Biochemist: An arginine stands out on this site, a long charged side chain beside a stretch of greasy helix. It belongs to an SLH domain-containing protein from Paenibacillus, and our binder is a 75-residue helical miniprotein.

The target, possibly one domain of that protein: MNGYADGSFKPNATITRAEMVTMISRVMNLSVLSTGARASYSDVSSGHWAADAIEQASSAKLIQGISASSFAPDRKAARAEAVTLILRALESDSKIKAMIEGL

The starting binder: DEEEEEEEEEEEMIEKFKELIKKLVKRFKHKKKFQAFLKKLEKVYEKIENGELTFGDLKEIMKVLLDIFMLMMND

The predicted pose of the binder on its target:
Amino acid sequence: MNGYADGSFKPNATITRAEMVTMISRVMNLSVLSTGARASYSDVSSGHWAADAIEQASSAKLIQGISASSFAPDRKAARAEAVTLILRALESDSKIKAMIEGL
Amino acid sequence: DEEEEEEEEEEEMIEKFKELIKKLVKRFKHKKKFQAFLKKLEKVYEKIENGELTFGDLKEIMKVLLDIFMLMMND
Repeated sequence: MNGYADGSFKPNATITRAEMVTMISRVMNLSVLSTGARASYSDVSSGHWAADAIEQASSAKLIQGISASSFAPDRKAARAEAVTLILRALESDSKIKAMIEGL
Repeated sequence: DEEEEEEEEEEEMIEKFKELIKKLVKRFKHKKKFQAFLKKLEKVYEKIENGELTFGDLKEIMKVLLDIFMLMMND
């Protein structure tokens, strides 16, 4: 992530759903949760720069498209979407889920 | 139809997140080592329902949640 060095980015810039999923996948290593590509979105070709991250998160049921065939990768992400994706990823670990439930 | 179900589940997950924050604050508010993380978590709580996600928001959310999880695992 050399392009994300401090001071070289605008932290107040909005991000797209594709950007959100890609950044989360880098930090949380979503490939470990993936069961393989299970969703095929007509607006996300296999050559799309975020295709791997989108397929990983979708196959793990951490995020859904806006329909069975459309992901809307260029739509602006909402804060609620990020929280939902991260919480689903955290709860997929049985130790973390048990710790959260024990609170 | 699927978008409606996801929106309902997102609302449920947001409420779970808010309850998690409340429980963390209640449990750890007297522990000095958690004070900085609890303040950051409260700021995330205030932002969560409004507006589009920014690059800074995403970094803050991920860092706070991962840091708290690591502290809980090592406590």

Structural biologist: That is the target's Arg79, and the binder meets the site mainly through its first and third helices. Every structure and outcome here is computed, a prediction of binding rather than a measurement.

Biochemist: What happens with L20Q and L24F?

Structural biologist: The modelled interaction gets much weaker. In the binder's first helix, Leu20 rests on target Ile100 and Leu24 on target Leu103. The variant cannot be placed reliably, so I can only infer that polar glutamine, bulky phenylalanine or both suit this greasy patch poorly.

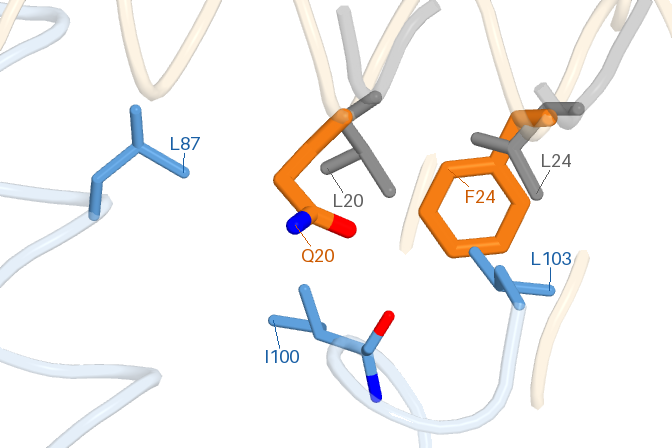
L20Q and L24F laid onto the earlier pose near Ile100 and Leu103, with old side chains gray, new ones orange and target residues blue. Each close-up shows one of several predicted models, with close polar atoms joined by dashes; the description keeps to bonds found in a majority of the models.

Biochemist: And L53V, K59R and M62F?

Structural biologist: They make the modelled interaction far stronger, and all three carry forward as the running best. In the third helix, Phe62 keeps methionine's contacts with target Ile24, Val27 and Ile86 and adds Met28 and Leu90, plausibly filling that hydrophobic surface better. Arg59 lies against target Met23, which lysine only grazed. In the preceding loop, Val53 gives up leucine's broad contacts but makes a backbone hydrogen bond to target Arg79, which binder Phe55 and Leu58 now also touch. No one swap can claim the gain.

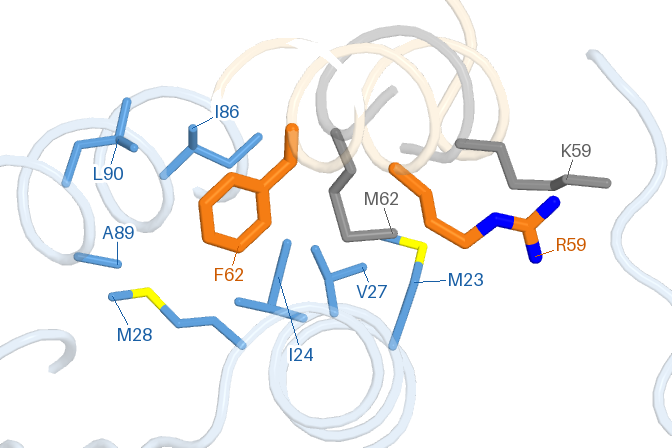
M62F and K59R beside target Met23, Ile24, Val27, Met28, Ile86 and Leu90.

Biochemist: What about F55V with F69Y?

Structural biologist: The modelled interaction weakens sharply, leaving no trustworthy pose. Binder Phe55 sits among target Ile15, Met23, Ala77, Ala78, Arg79 and Ala82. Further along the third helix, Phe69 covers target Leu90, Ile96, Met99 and Ile100. Valine may underfill the first pocket, while tyrosine brings a hydroxyl to the second.

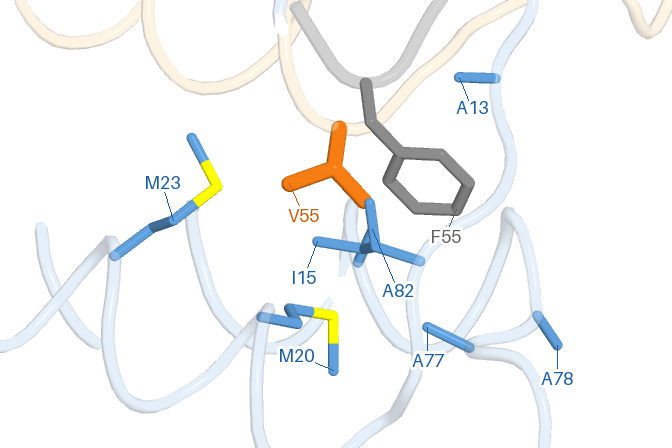
F55V among target Ile15, Met23, Ala77, Ala78 and Ala82.

Biochemist: How do L58H and L66E fare?

Structural biologist: Again the modelled interaction is far weaker. Binder Leu58 touches target Arg79 and Val83, and binder Leu66 touches target Val27 and Leu90. The new arrangement is uncertain, but burying a polar ring or a carboxylate is generally costly.

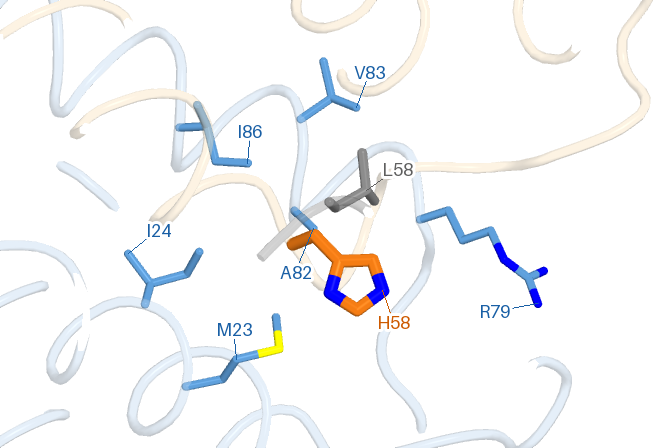
L58H laid onto the earlier pose near target Arg79, Val83 and Ile86.

Biochemist: Suppose we take M13W and F55I.

Structural biologist: That gives a weaker modelled interaction. In the first helix, Trp13 keeps methionine's contacts with target Thr84 and Leu87 and reaches Arg88. Ile55, however, loses target Met23 and Ala78, and binder Ile14 leaves target Val83. A new hydrogen bond from binder Arg59 to the target Met23 backbone apparently cannot compensate.

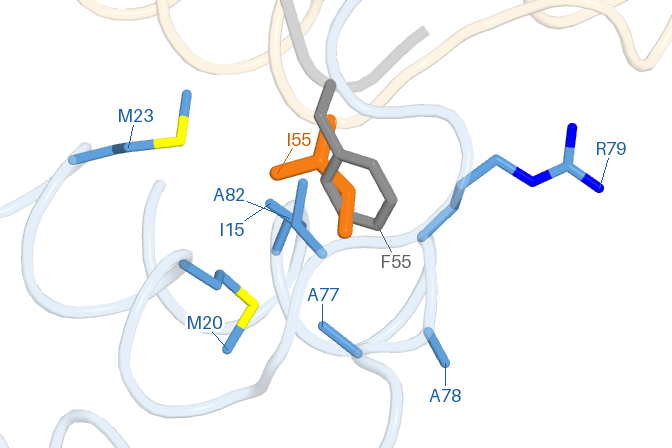
F55I with target Ile15, Met23, Ala77, Arg79 and Ala82.

Biochemist: What do F55W and F69L do?

Structural biologist: They weaken the modelled interaction greatly. Trp55 touches target Ile15, Met20 and Met23 but loses Ala77, Ala78, Arg79 and Ala82, perhaps being too large to seat there. The smaller Leu69 loses target Leu90 and Ile96, and binder Ile14 and Leu58 both come away from target Val83.

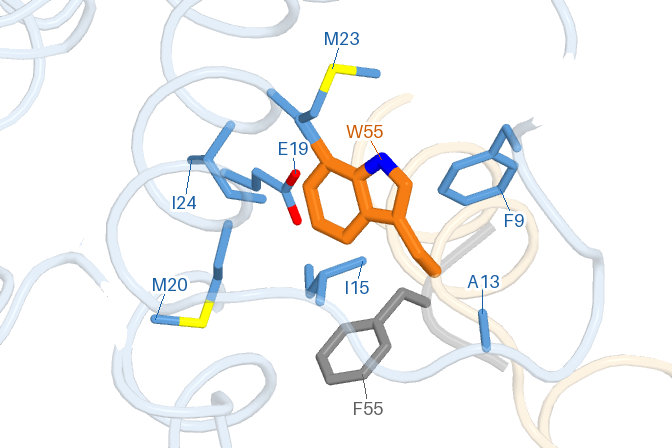
F55W near target Ile15, Met20 and Met23.

Biochemist: And F17L with F69Y?

Structural biologist: The modelled interaction is about unchanged, so the running best stays. In the first helix, Leu17 keeps target Val83 but loses Leu87, and binder Ile14 slips off Val83. Tyr69 preserves all of phenylalanine's contacts. That tolerance makes F55V the likelier culprit in the earlier pairing with F69Y.

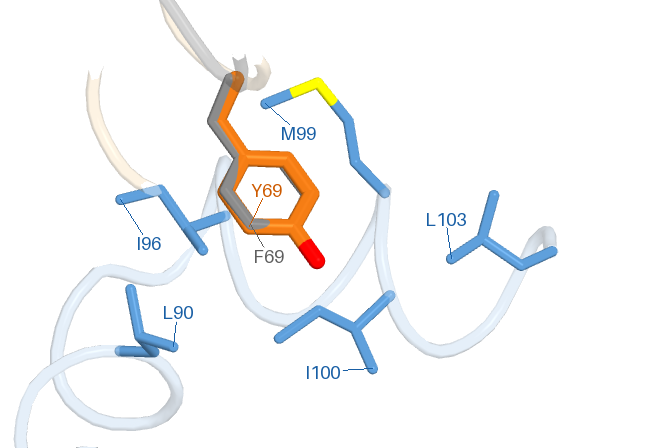
F69Y against target Leu90, Ile96, Met99 and Ile100.

Biochemist: Where do R27I and L58M lead?

Structural biologist: To a much weaker modelled interaction. Ile27, in the first helix, still touches target Leu103 but cannot make arginine's hydrogen bond to the target Gly102 backbone. Met58 keeps target Val83 and trades Arg79 for Ile86, while binder Phe69 loses target Leu90. Both new side chains are hydrophobic, so greasiness alone seems insufficient.

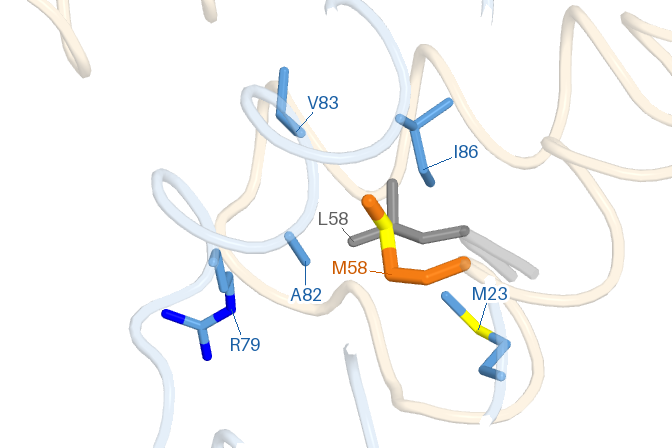
L58M near target Arg79, Val83 and Ile86.

Biochemist: What comes of I14T and F55I?

Structural biologist: The modelled interaction gets weaker. Binder Ile14 rests on target Val83, whereas the smaller, more polar threonine only brushes it and Ala80. Ile55 picks up target Met20 but loses Met23, Ala78 and Arg79. Either loss could matter.

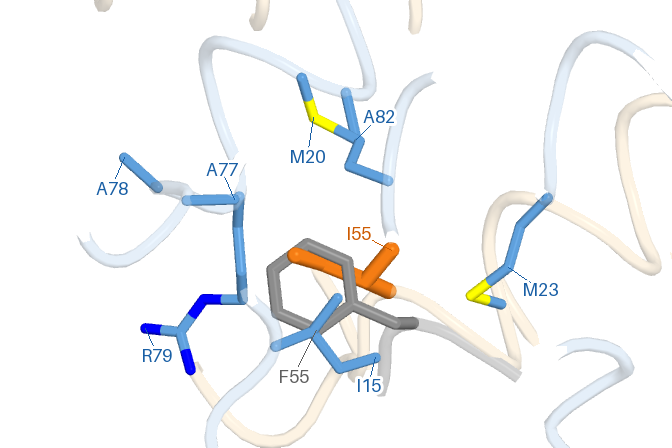
F55I beside target Ile15, Met20, Ala77 and Ala82.

Biochemist: How about L24R and F55M?

Structural biologist: The modelled interaction falls off steeply, and the pose is unreliable. Arg24 would bring a charge against target Leu103, and Met55 would put a flexible chain where a flat ring meets target Ile15 and Met23. I cannot separate their effects.

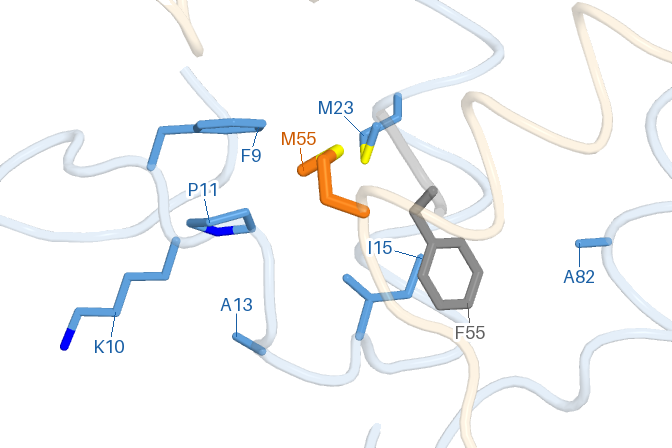
F55M near target Ile15, Met23 and Ala82.

Biochemist: What of E9Y, F17Y and L24P?

Structural biologist: A far weaker modelled interaction results, without a dependable pose. Binder Glu9 only skims target Arg88, so it has little contact to lose. Tyr17 adds a hydroxyl near target Val83 and Leu87. Pro24 is an obvious suspect, since proline tends to break helices and replaces a leucine touching target Leu103.

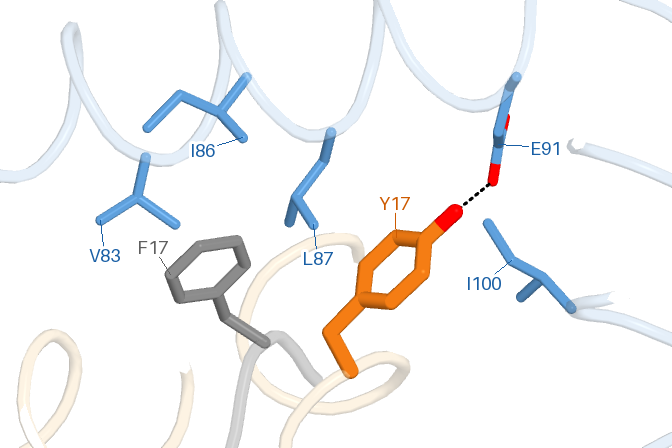
F17Y near target Val83, Ile86 and Leu87.

Biochemist: Then I14Q, F17I and L58N?

Structural biologist: Together they leave the modelled interaction much weaker. All three original binder residues touch target Val83. The variant's placement is unclear, but I suspect that polar amides at 14 and 58, with a smaller side chain at 17, cover that valine poorly.

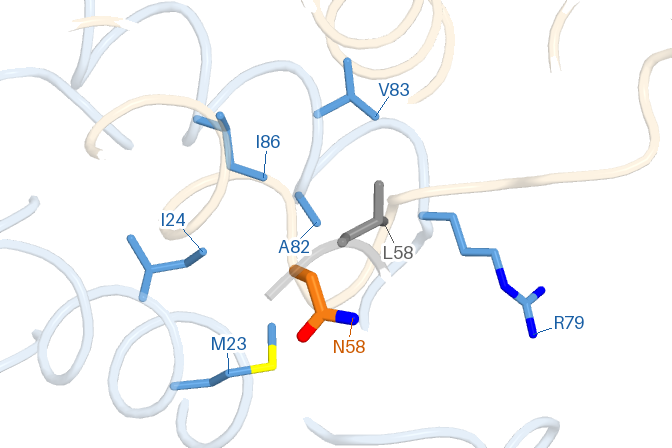
L58N laid onto the earlier pose near target Arg79, Ala82 and Val83.

Biochemist: And if I14M accompanies F55I?

Structural biologist: The modelled interaction weakens. Met14 maintains the contact with target Val83, but Ile55 loses target Met23 and Ala78, and binder Val53 loses its hydrogen bond to target Arg79. With three different partners, F55I has now come with the same lost contacts and a weaker prediction, which suggests isoleucine cannot span this pocket.

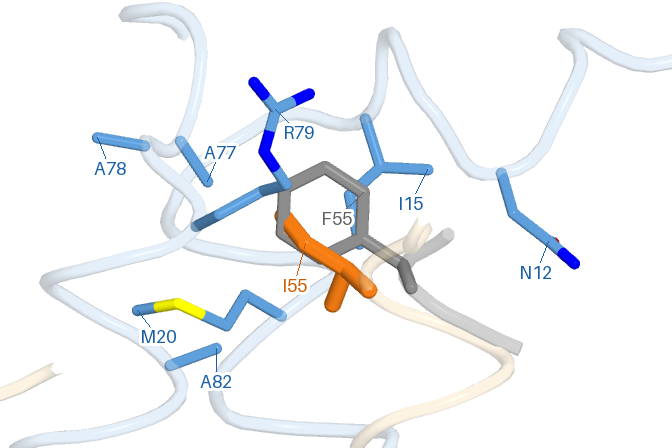
F55I among target Ile15, Ala77, Arg79 and Ala82.

Biochemist: What happens with F55Y, R59E and K63V?

Structural biologist: The modelled interaction comes out weaker. Glu59 keeps target Met23 and gains a salt bridge to target Arg26, while Val63 touches target Val27 just as lysine did. But Tyr55 retains only target Ile15 and Met23, binder Val53 and Leu58 both lose target Arg79, and Leu58 also leaves Val83. A new salt bridge is no guarantee of a gain.

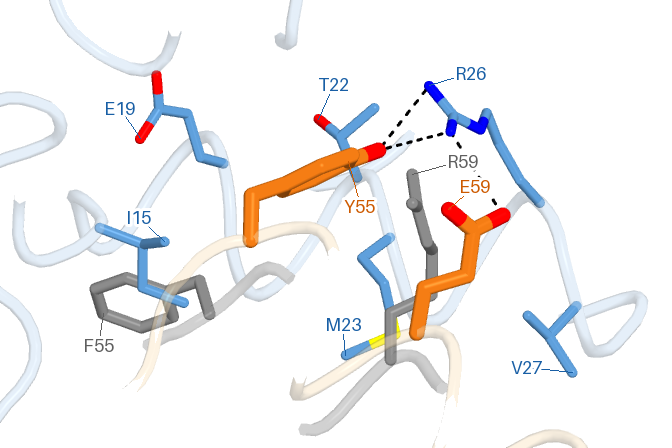
F55Y and R59E, with the old binder laid onto the new pose, near target Ile15, Met23 and Arg26.

Biochemist: What about F17Q, R27Q and F62M?

Structural biologist: There is a large drop in the modelled interaction, and no pose to rely on. Gln17 puts an amide where a ring covered target Val83 and Leu87. Gln27 shortens the side chain that reached the target Gly102 backbone, and Met62 removes the ring from target Ile24, Val27 and Ile86. Any of them could contribute.

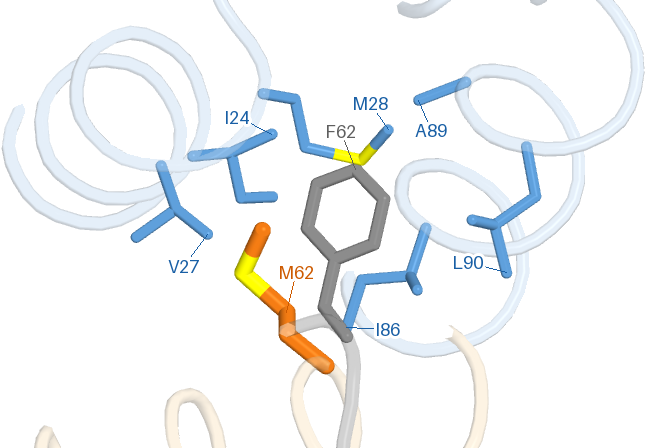
F62M near target Ile24, Val27, Met28, Ile86 and Leu90.

Biochemist: And M13I, L20V and L58A?

Structural biologist: The modelled interaction is far weaker. Ile13 keeps target Thr84 but loses Leu87, which Val20 now touches along with Ile100. Ala58 loses target Arg79 and Val83, merely grazing Ile15 and Met23. The whole binder shifts, its Leu24 and Arg27 moving from target Leu103 to Met99. Shortened side chains may no longer hold the helices in register.

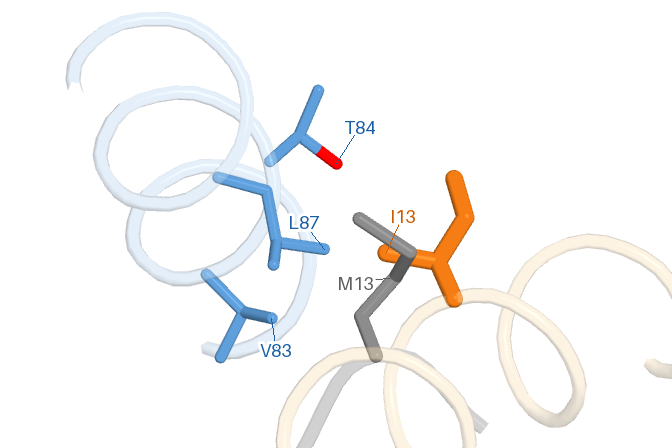
M13I beside target Val83, Thr84 and Leu87.

Biochemist: How do F17L, R27Q and R59Q compare?

Structural biologist: The modelled interaction holds about level. Leu17 again loses target Leu87, and Gln27 gives up the hydrogen bond to target Gly102 and most of its contact with Leu103. Gln59 touches target Met23 and Val27 and hydrogen-bonds to the Met23 backbone, perhaps compensating. Binder Arg27 therefore looks dispensable, which shifts suspicion toward L58M and F17Q in the earlier variants.

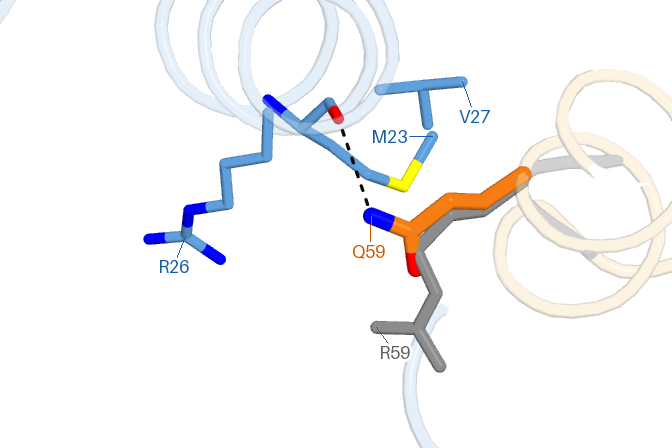
R59Q beside target Met23, Arg26 and Val27.

Biochemist: What do I14V, F55Y and F62M give?

Structural biologist: Little change in the modelled interaction, so the running best stands. Val14 touches target Ala80 and Val83, and Met62 keeps all of phenylalanine's contacts. Tyr55 moves toward target Phe9, retaining Ile15 and Met23 and forming a backbone hydrogen bond with Ala13. Binder Val53 and Leu58 again lose target Arg79, but binder Glu6 gains a salt bridge to target Arg88, which may offset that. So tyrosine can serve at 55 in some company, and Phe62 is not essential.

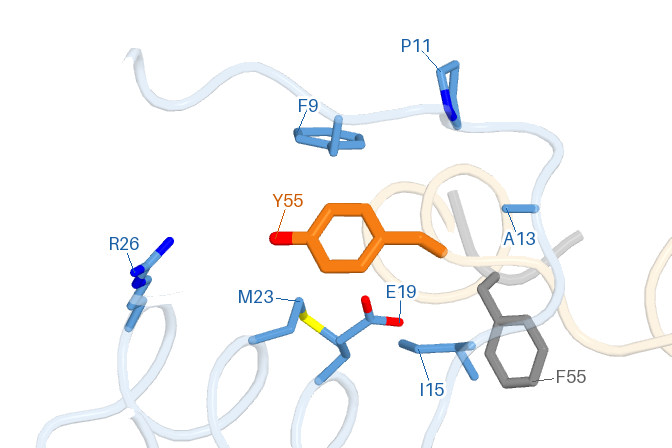
F55Y near target Phe9, Ala13, Ile15 and Met23.

Biochemist: And E10M with M13S?

Structural biologist: The modelled interaction gets stronger, and both swaps join the running best. In the first helix, Met10 keeps glutamate's contact with target Ala80 and adds Glu81. Binder Glu10 lay close to that acidic residue in the starting design, so removing its charge may relieve repulsion. Ser13 gives up target Leu87 but hydrogen-bonds to target Thr84, a natural partner for a small hydroxyl. Their shares of the gain are unknown.

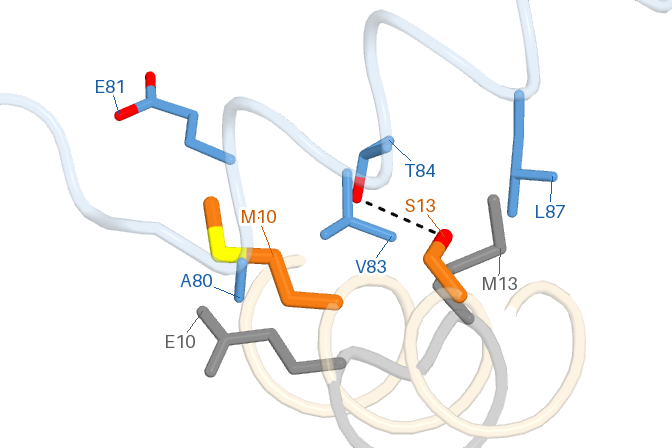
E10M and M13S with target Ala80, Glu81, Thr84 and Leu87.

Biochemist: Which design is best overall?

Structural biologist: That one, carrying E10M, M13S, L53V, K59R and M62F. Its modelled interaction is far stronger than the starting binder's, and its interface is predicted with confidence.

Its sequence: DEEEEEEEEMEESIEKFKELIKKLVKRFKHKKKFQAFLKKLEKVYEKIENGEVTFGDLREIFKVLLDIFMLMMND

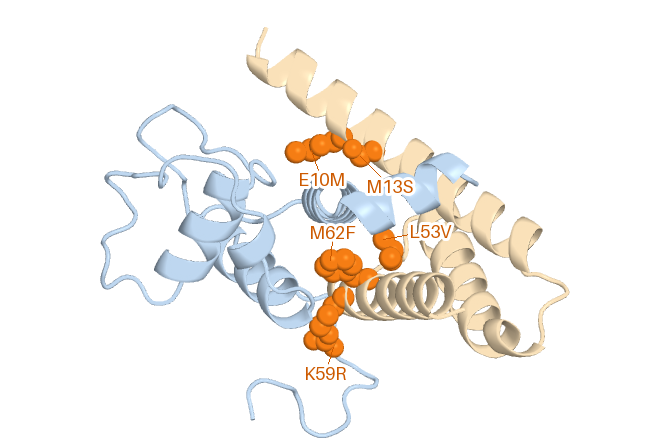
The final complex, with the target pale blue, the binder pale orange and side chains that differ from the start as orange spheres.

Biochemist: So what does this target want from a binder?

Structural biologist: The predictions favor a continuous hydrophobic face, though the swaps always come in groups, so each preference is an inference. On the third helix, they favor Phe55 in the pocket between target Ile15, Met23 and Arg79, Leu58 against target Val83, phenylalanine or methionine at 62, Leu66 by target Val27, and an aromatic ring at 69. On the first helix, they favor nonpolar residues at 14 and 17 over target Val83, and leucines at 20 and 24 against target Ile100 and Leu103.

Around that core, they favor an uncharged residue at 10 near target Glu81 and serine at 13 facing target Thr84. In the best design, binder Glu9 and Lys16 also form salt bridges with target Arg88 and Glu91, while binder positions 27 and 59 appear more forgiving. The predictions argue against charges or amides in the core, proline within a helix, valine, isoleucine, methionine or tryptophan at 55, and replacing Leu58.